# Reading the interface between a minibinder and prephenate dehydratase

The target, prephenate dehydratase from Lactobacillaceae: MQIHTLGPKTTDSYNAYQYACQHLEGVRKYDVSLHPSFQDIYAKLDQYHGDLFLVPVAYRNSDGTNWTDNNLIFGQQLSIVNCFHLPLRTMVLVQNKNCQNGRSIIHPSTIGILNNCLPTIDTQKIKFVTSKPLALSTFLEQHFQFGIFSYGDFEPHDTDQYQILTRLNPHMIWCLYQIK

The starting design, a 63-residue minibinder: KKYRFFSEIVYDKENKKYLVFFYLQDLETGEKQEIASFPTKEPKKNFLIDDEFESNNGILPFQ

Predicted starting complex, target first:
């Protein structure tokens, strides 16, 4: 029996899984299964009968579908069995000063932060990835002017090339499902 | 801004089951939003949540 959520172990989702193990009865009985995206979990629900699925309620897929939409789409396959509050790790919006191409690399769930902080951003130049750690690795290895990721993961790479434009500690509500 | 995330458990006599509700409340305005609800035959202690916190960035913004 497994509990499914977003990997790798550096994600806020893995931290929420560890919190659930410590504070919710019965969660420790499940072995963690870390996926490259939440969509990978949603696409395979019929293979995970009886397992748990942990997802943040602010989840947004690259096509714009969100957690509320998914409750309707997958309502016959999922039963909510708990919810809990756990804040995310510090998150940063970072500019690469050596790049003027207007391109952004983010997880789709953070698009509201990007638009709020940079209202003139070219939305046609936003590339979506499936996790904040992947956004960071892509930001560091390819040519993107802006990115959003966890400060703790970015800090070892922070040099005069980069500018932190905003820093925040968002609060999150986490939904725990049982997969029917 | 101050928020409260809490649960309420209500017995539904007609259907002979409990309903568990999770709410997020803005403590400045008093406005309350239902985040989730589900039925259960057996209320458990880990459904009893009442947590207050401050946030400068709203609530439920992003992963």

Every structure and binding effect described here came from computation, and none was measured in the laboratory.

The starting site centred on two stretches of the target, the strand from I80 to H85 and the segment from L168 to I173. The binder met them with four strands, two loops and a short helix, largely through phenylalanines and other hydrophobic side chains. Each trial made two swaps in the binder and was compared with the current lead, which at first was the starting design.

## The two target strands

Trial 1 made the swaps F38Q/N57F, and our calculations indicated that they disfavored complex formation. Binder F38, on the third strand, had packed against target I80, V81 and N82, while the loop residue N57 had rested on target L168. The variant could not be placed confidently, so its contacts were unknown. Polar glutamine may have covered the two aliphatic residues poorly, though the added ring at 57 could also have been responsible.

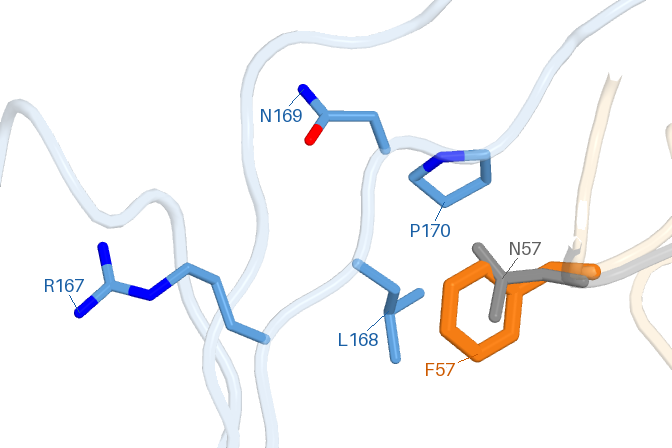
Binder N57F overlaid on the earlier pose near target R167 to P170, with the old side chain gray, the new one orange and the target's residues blue. Only one of the repeated predictions is pictured each time, with dashes for its possible hydrogen bonds; a bond that most other predictions lack is treated as absent in the text.

In trial 2, predicted binding under F53Y/P61D was impaired. Binder F53, on the fourth strand, had lain against target H85 and H171, and P61, in the helix, had only grazed target A58. One swap added a hydroxyl and the other a negative charge, both costly to bury without a partner. No reliable pose emerged to show whether either was buried.

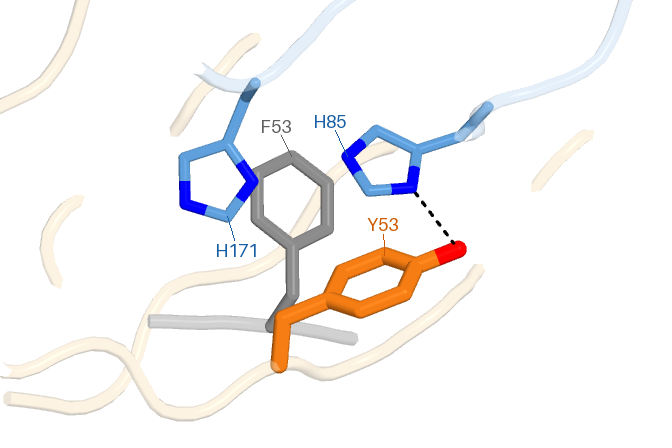
Binder F53Y with target H85 and H171.

For trial 3, our model estimated that F53M/F62Y greatly diminished binding, and it left the complex unresolved. Methionine kept position 53 hydrophobic but gave up the flat ring that had met the two target histidines. The helix residue F62 had made no lasting contact, so the loss of that ring was the more obvious suspect.

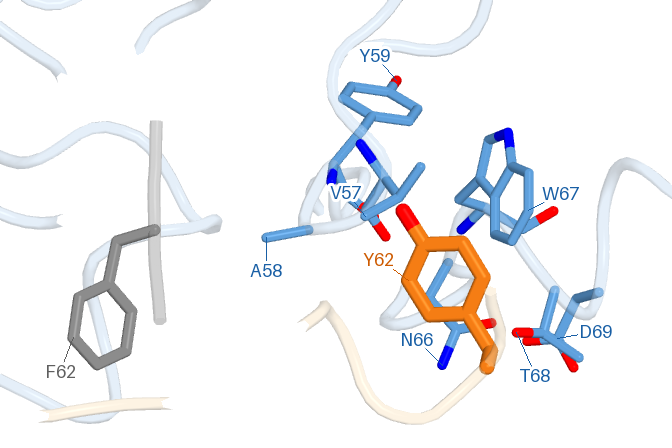
Binder F62Y overlaid on the earlier pose near target V57 to Y59 and N66 to D69.

In trial 4, computed affinity after D51P/Q63V stood far below that of the current lead. Binder D51, on the fourth strand, had hydrogen-bonded to target H85, whereas the terminal Q63 had no stable partner. Proline lacks both the carboxylate and a backbone NH, so it may have removed that bond and distorted the strand as well. The variant's placement was too uncertain to check this.

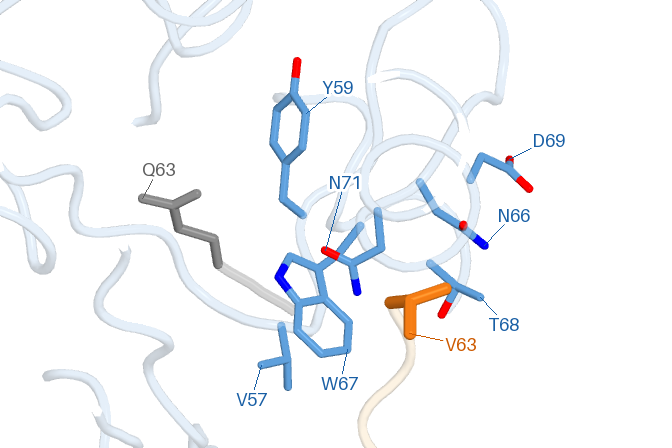
Binder Q63V overlaid on the earlier pose near target V57, Y59, W67 and T68.

## The surfaces around target N82 and I173

In trial 5, our model suggested that N46R/L60I hindered recognition of the target. The binder's loop residue N46 had packed on target L24 and shared a backbone hydrogen bond with target N82. L60, in the helix, had covered target M172 and I173. Arginine is much longer than asparagine, and isoleucine branches closer to the backbone than leucine. Either might have spoiled the fit, but no dependable structure was obtained.

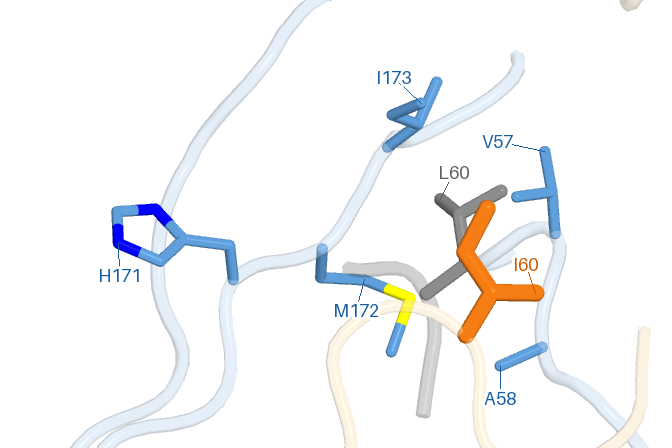
Binder L60I with target V57, A58 and H171 to I173.

For F47W/F53L, in trial 6, the prediction was weaker binding than the current lead's, with no clear binding geometry. Binder F47, in a loop, had packed on target N82, and tryptophan may have needed more room there. Leucine at 53, although hydrophobic, could not offer target H85 and H171 an aromatic face.

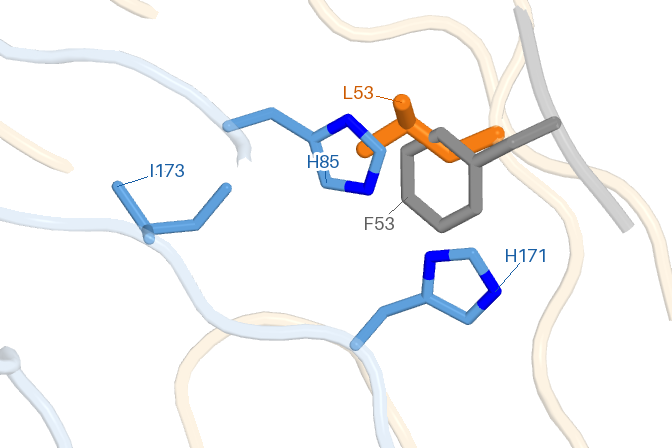
Binder F53L overlaid on the earlier pose beside target H85, H171 and I173.

Trial 7 introduced F5W/L60G, which our calculations found unfavorable for complex formation. Binder F5, on the first strand, had bridged the two target stretches by touching C83, F84, H85 and I173. A larger ring may have crowded that junction, while glycine removed the side chain over target M172 and I173 and tends to destabilize helices. With the pose in doubt, both explanations remained open.

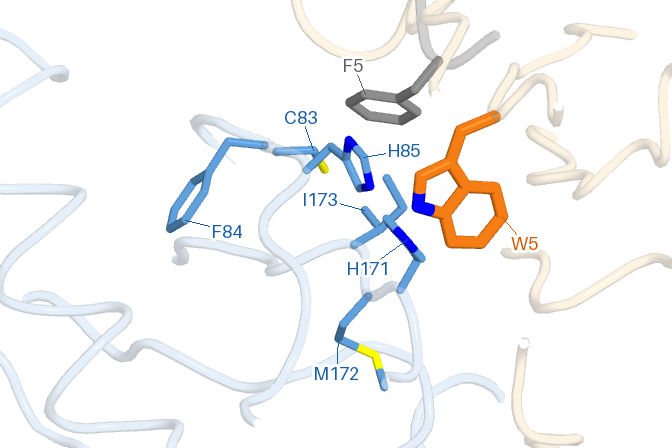
Binder F5W with target C83 to H85 and H171 to I173.

In trial 8, modelled binding under F5W/F47Y was impaired, and the binder found no convincing position. Both swaps enlarged rings that already touched the target, F5 between the two stretches and F47 at target N82. The recurrence of F5W suggested limited space at position 5, although that swap was never tested alone.

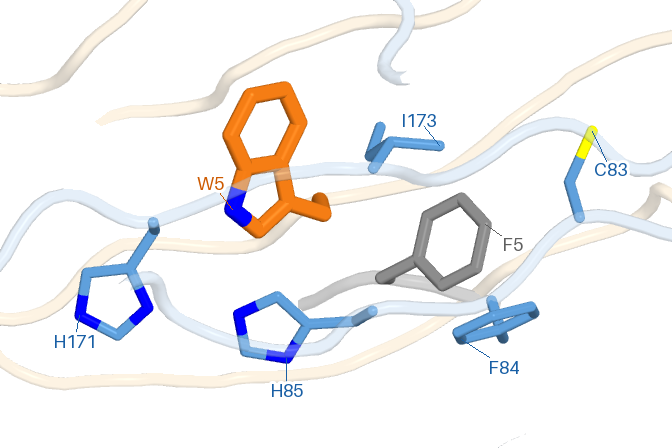
Binder F5W beside target C83, F84, H85, H171 and I173.

For trial 9, our model estimated that I49Y/F53H sharply diminished binding. Binder I49, on the fourth strand, had packed against target F84, and tyrosine was both bulkier and more polar. Histidine kept a ring at 53, but a smaller, more polar one than had faced target H85 and H171. Either change could have loosened this strand's packing, though the new contacts could not be determined.

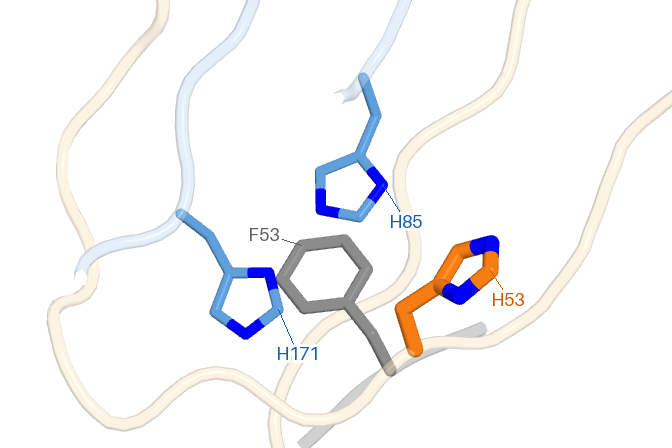
Binder F53H overlaid on the earlier pose beside target H85 and H171.

In trial 10, expected affinity after F38Y/Q63R fell well short of the current lead's, and no trustworthy complex was modelled. Binder F38 gained only a hydroxyl, which may have been unwelcome against target I80 and V81. Q63 had made no stable contact, but arginine added a long, charged side chain whose effect could not be separated out.

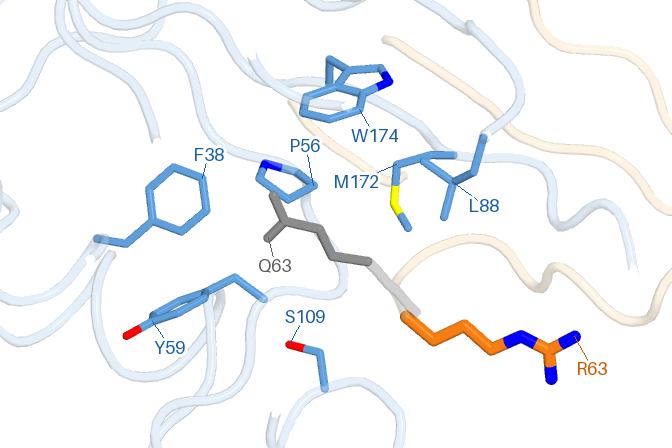
Binder Q63R overlaid on the earlier pose near target Y59, L88, S109, M172 and W174.

## The binder's C-terminus and the rim of the site

In trial 11, our model suggested that F62T/Q63Y had little effect on recognition of the target. Neither binder position held a persistent contact before or after, which probably explained why such large changes in side-chain size were tolerated in this pose. The swaps were not kept.

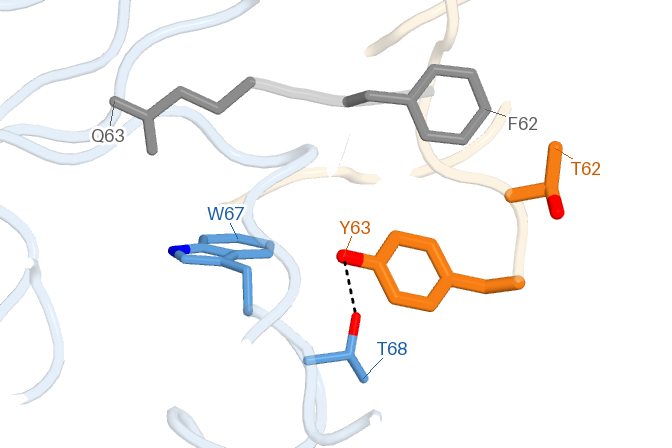
Binder F62T/Q63Y near target W67 and T68, with the old binder overlaid on the new pose.

For F47M/Q63M, in trial 12, predicted binding was about the same as the current lead's. Where binder F47 had packed on target N82, methionine only brushed target V81 and N82, and position 63 still had no steady partner. Binder N46 gained a hydrogen bond to target N82, perhaps offsetting the lighter packing. The starting design remained the current lead.

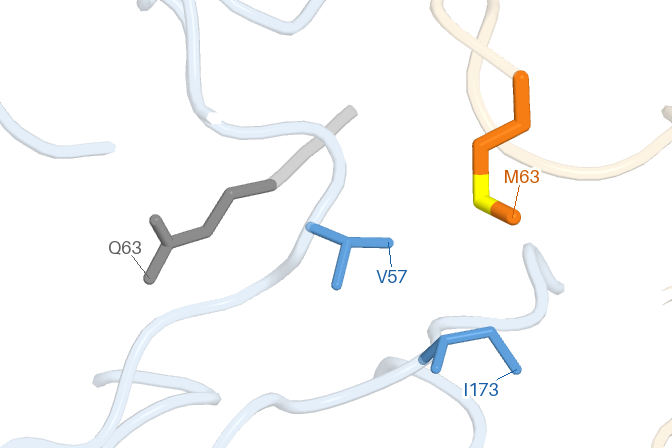
Binder Q63M near target V57 and I173, with the old binder overlaid on the new pose.

Trial 13 tested I35W/F53S, and our calculations indicated that the pair strongly disfavored complex formation. Binder I35, on the third strand, had just reached target V57, W67 and I173. Tryptophan might have been too large there, while serine left little to pack against target H85 and H171. The resulting pose was too uncertain to distinguish crowding from lost packing.

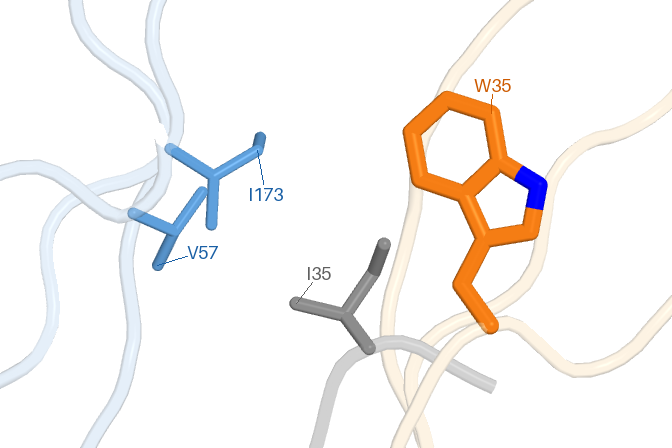
Binder I35W overlaid on the earlier pose near target V57 and I173.

## The binder's helix and its neighbors

In trial 14, predicted binding under F22L/L60K was severely impaired, and no credible arrangement was found. Binder F22, on the second strand, had packed on target N82 and C83, and leucine offered less surface. Lysine put a positive charge at the position that had covered target M172 and I173, plausibly a poor match for those nonpolar side chains.

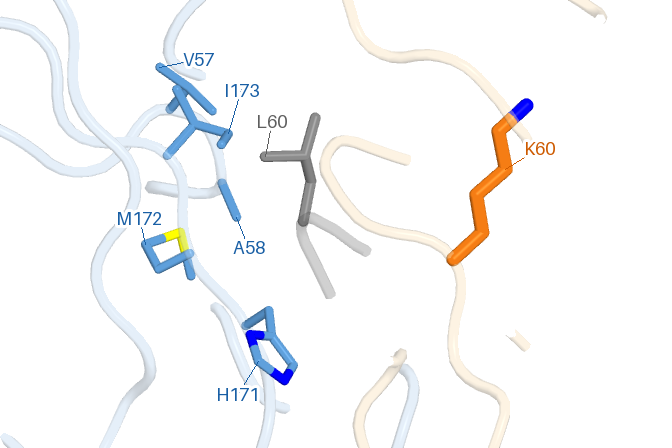
Binder L60K overlaid on the earlier pose near target V57, A58 and H171 to I173.

For trial 15, our model estimated that G58A/L60M greatly boosted binding, and this variant became the current lead. The binder shifted on the target. L60 had packed on target M172 and I173, but M60 lay against target T110, I113 and P170. Binder A58 lightly touched target P170, where glycine had made no stable contact.

The shift also reached the strands. Binder F5 traded target C83 and F84 for H171 and M172, and binder F22 left target N82 and gained W67. Methionine is nonpolar, unbranched and flexible, so it may have reached a surface that leucine, isoleucine, glycine and lysine suited less well. Alanine may also have steadied the helix, and neither swap could be credited alone.

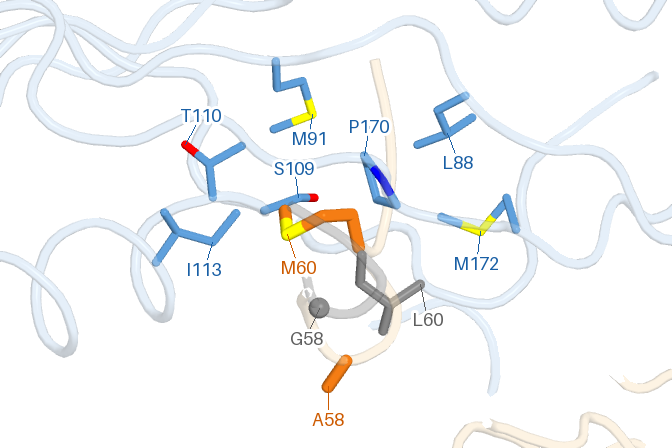
Binder G58A/L60M near target T110, I113, P170 and M172, with the old binder overlaid on the new pose.

In trial 16, computed affinity after P39A/P61V stood above that of the current lead, and both swaps were kept. In the shifted pose, binder P61 had packed on target A58 and S109, whereas valine met G112 and I113 in a target helix. Binder P39, on the third strand, had grazed target N71, and alanine made no lasting contact.

Elsewhere, binder I59 regained its packing on target H171, while M60 lost target P170 and N46 lost a backbone hydrogen bond with target C83. Valine against isoleucine was a plausible hydrophobic gain, but replacing either proline could also have relaxed the backbone.

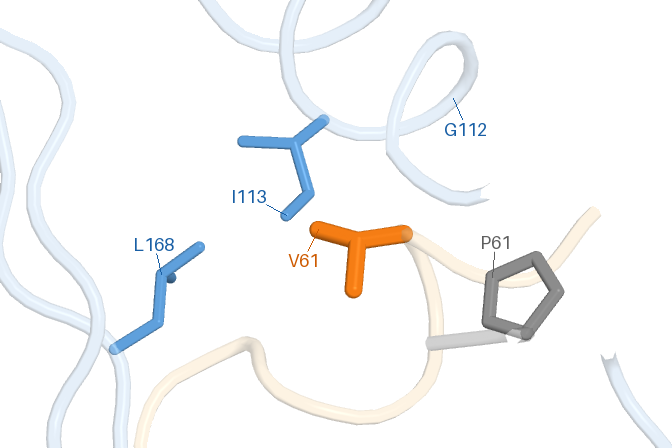
Binder P61V with target G112, I113 and L168, with the old binder overlaid on the new pose.

## What the target wants from a binder

The best design carried P39A/G58A/L60M/P61V. It was predicted to bind far better than the start, with a confidently modelled interface.

Its sequence: KKYRFFSEIVYDKENKKYLVFFYLQDLETGEKQEIASFATKEPKKNFLIDDEFESNNAIMVFQ

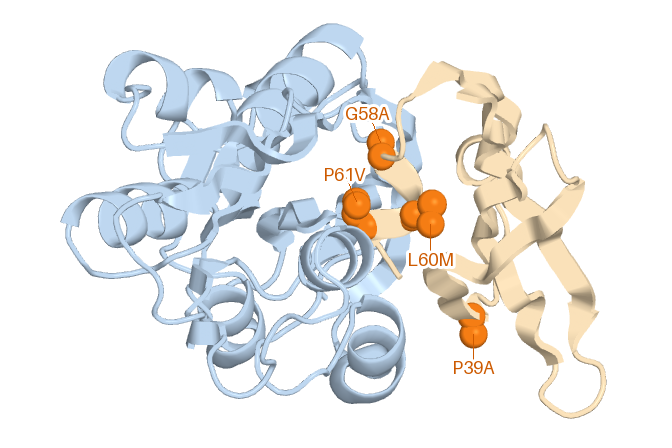
The whole final complex, with the target pale blue, the binder pale orange and the side chains that differ from the start as orange spheres.

The predictions favored a broad hydrophobic face on the binder's strands. F5 and F53 both met target H85 and H171, with F5 also reaching M172 and I173. Binder F22 and F38 packed on target W67 and C83, I49 on target C83, F84 and I173, and F47 on target I80 and V81. Hydrogen bonds joined binder D51 to target H85, N46 to target V81 and N82, S37 to target T68 and N71, and S55 to target N169.

In the helix, the predictions favored nonpolar residues: binder A58 against target P170, I59 against target H171 and V61 against target G112 and I113. Methionine was the preferred residue at 60, though it was not among the final design's main contacts. Binder F62, dispensable in the starting pose, ended up packing on target A58, P170 and M172.

The predictions argued for keeping phenylalanine at binder positions 5, 38 and 53, and against proline at 51 or a charge at 60 or 61. These cautions were tentative, because every swap came paired with another and most were tested only on the starting design.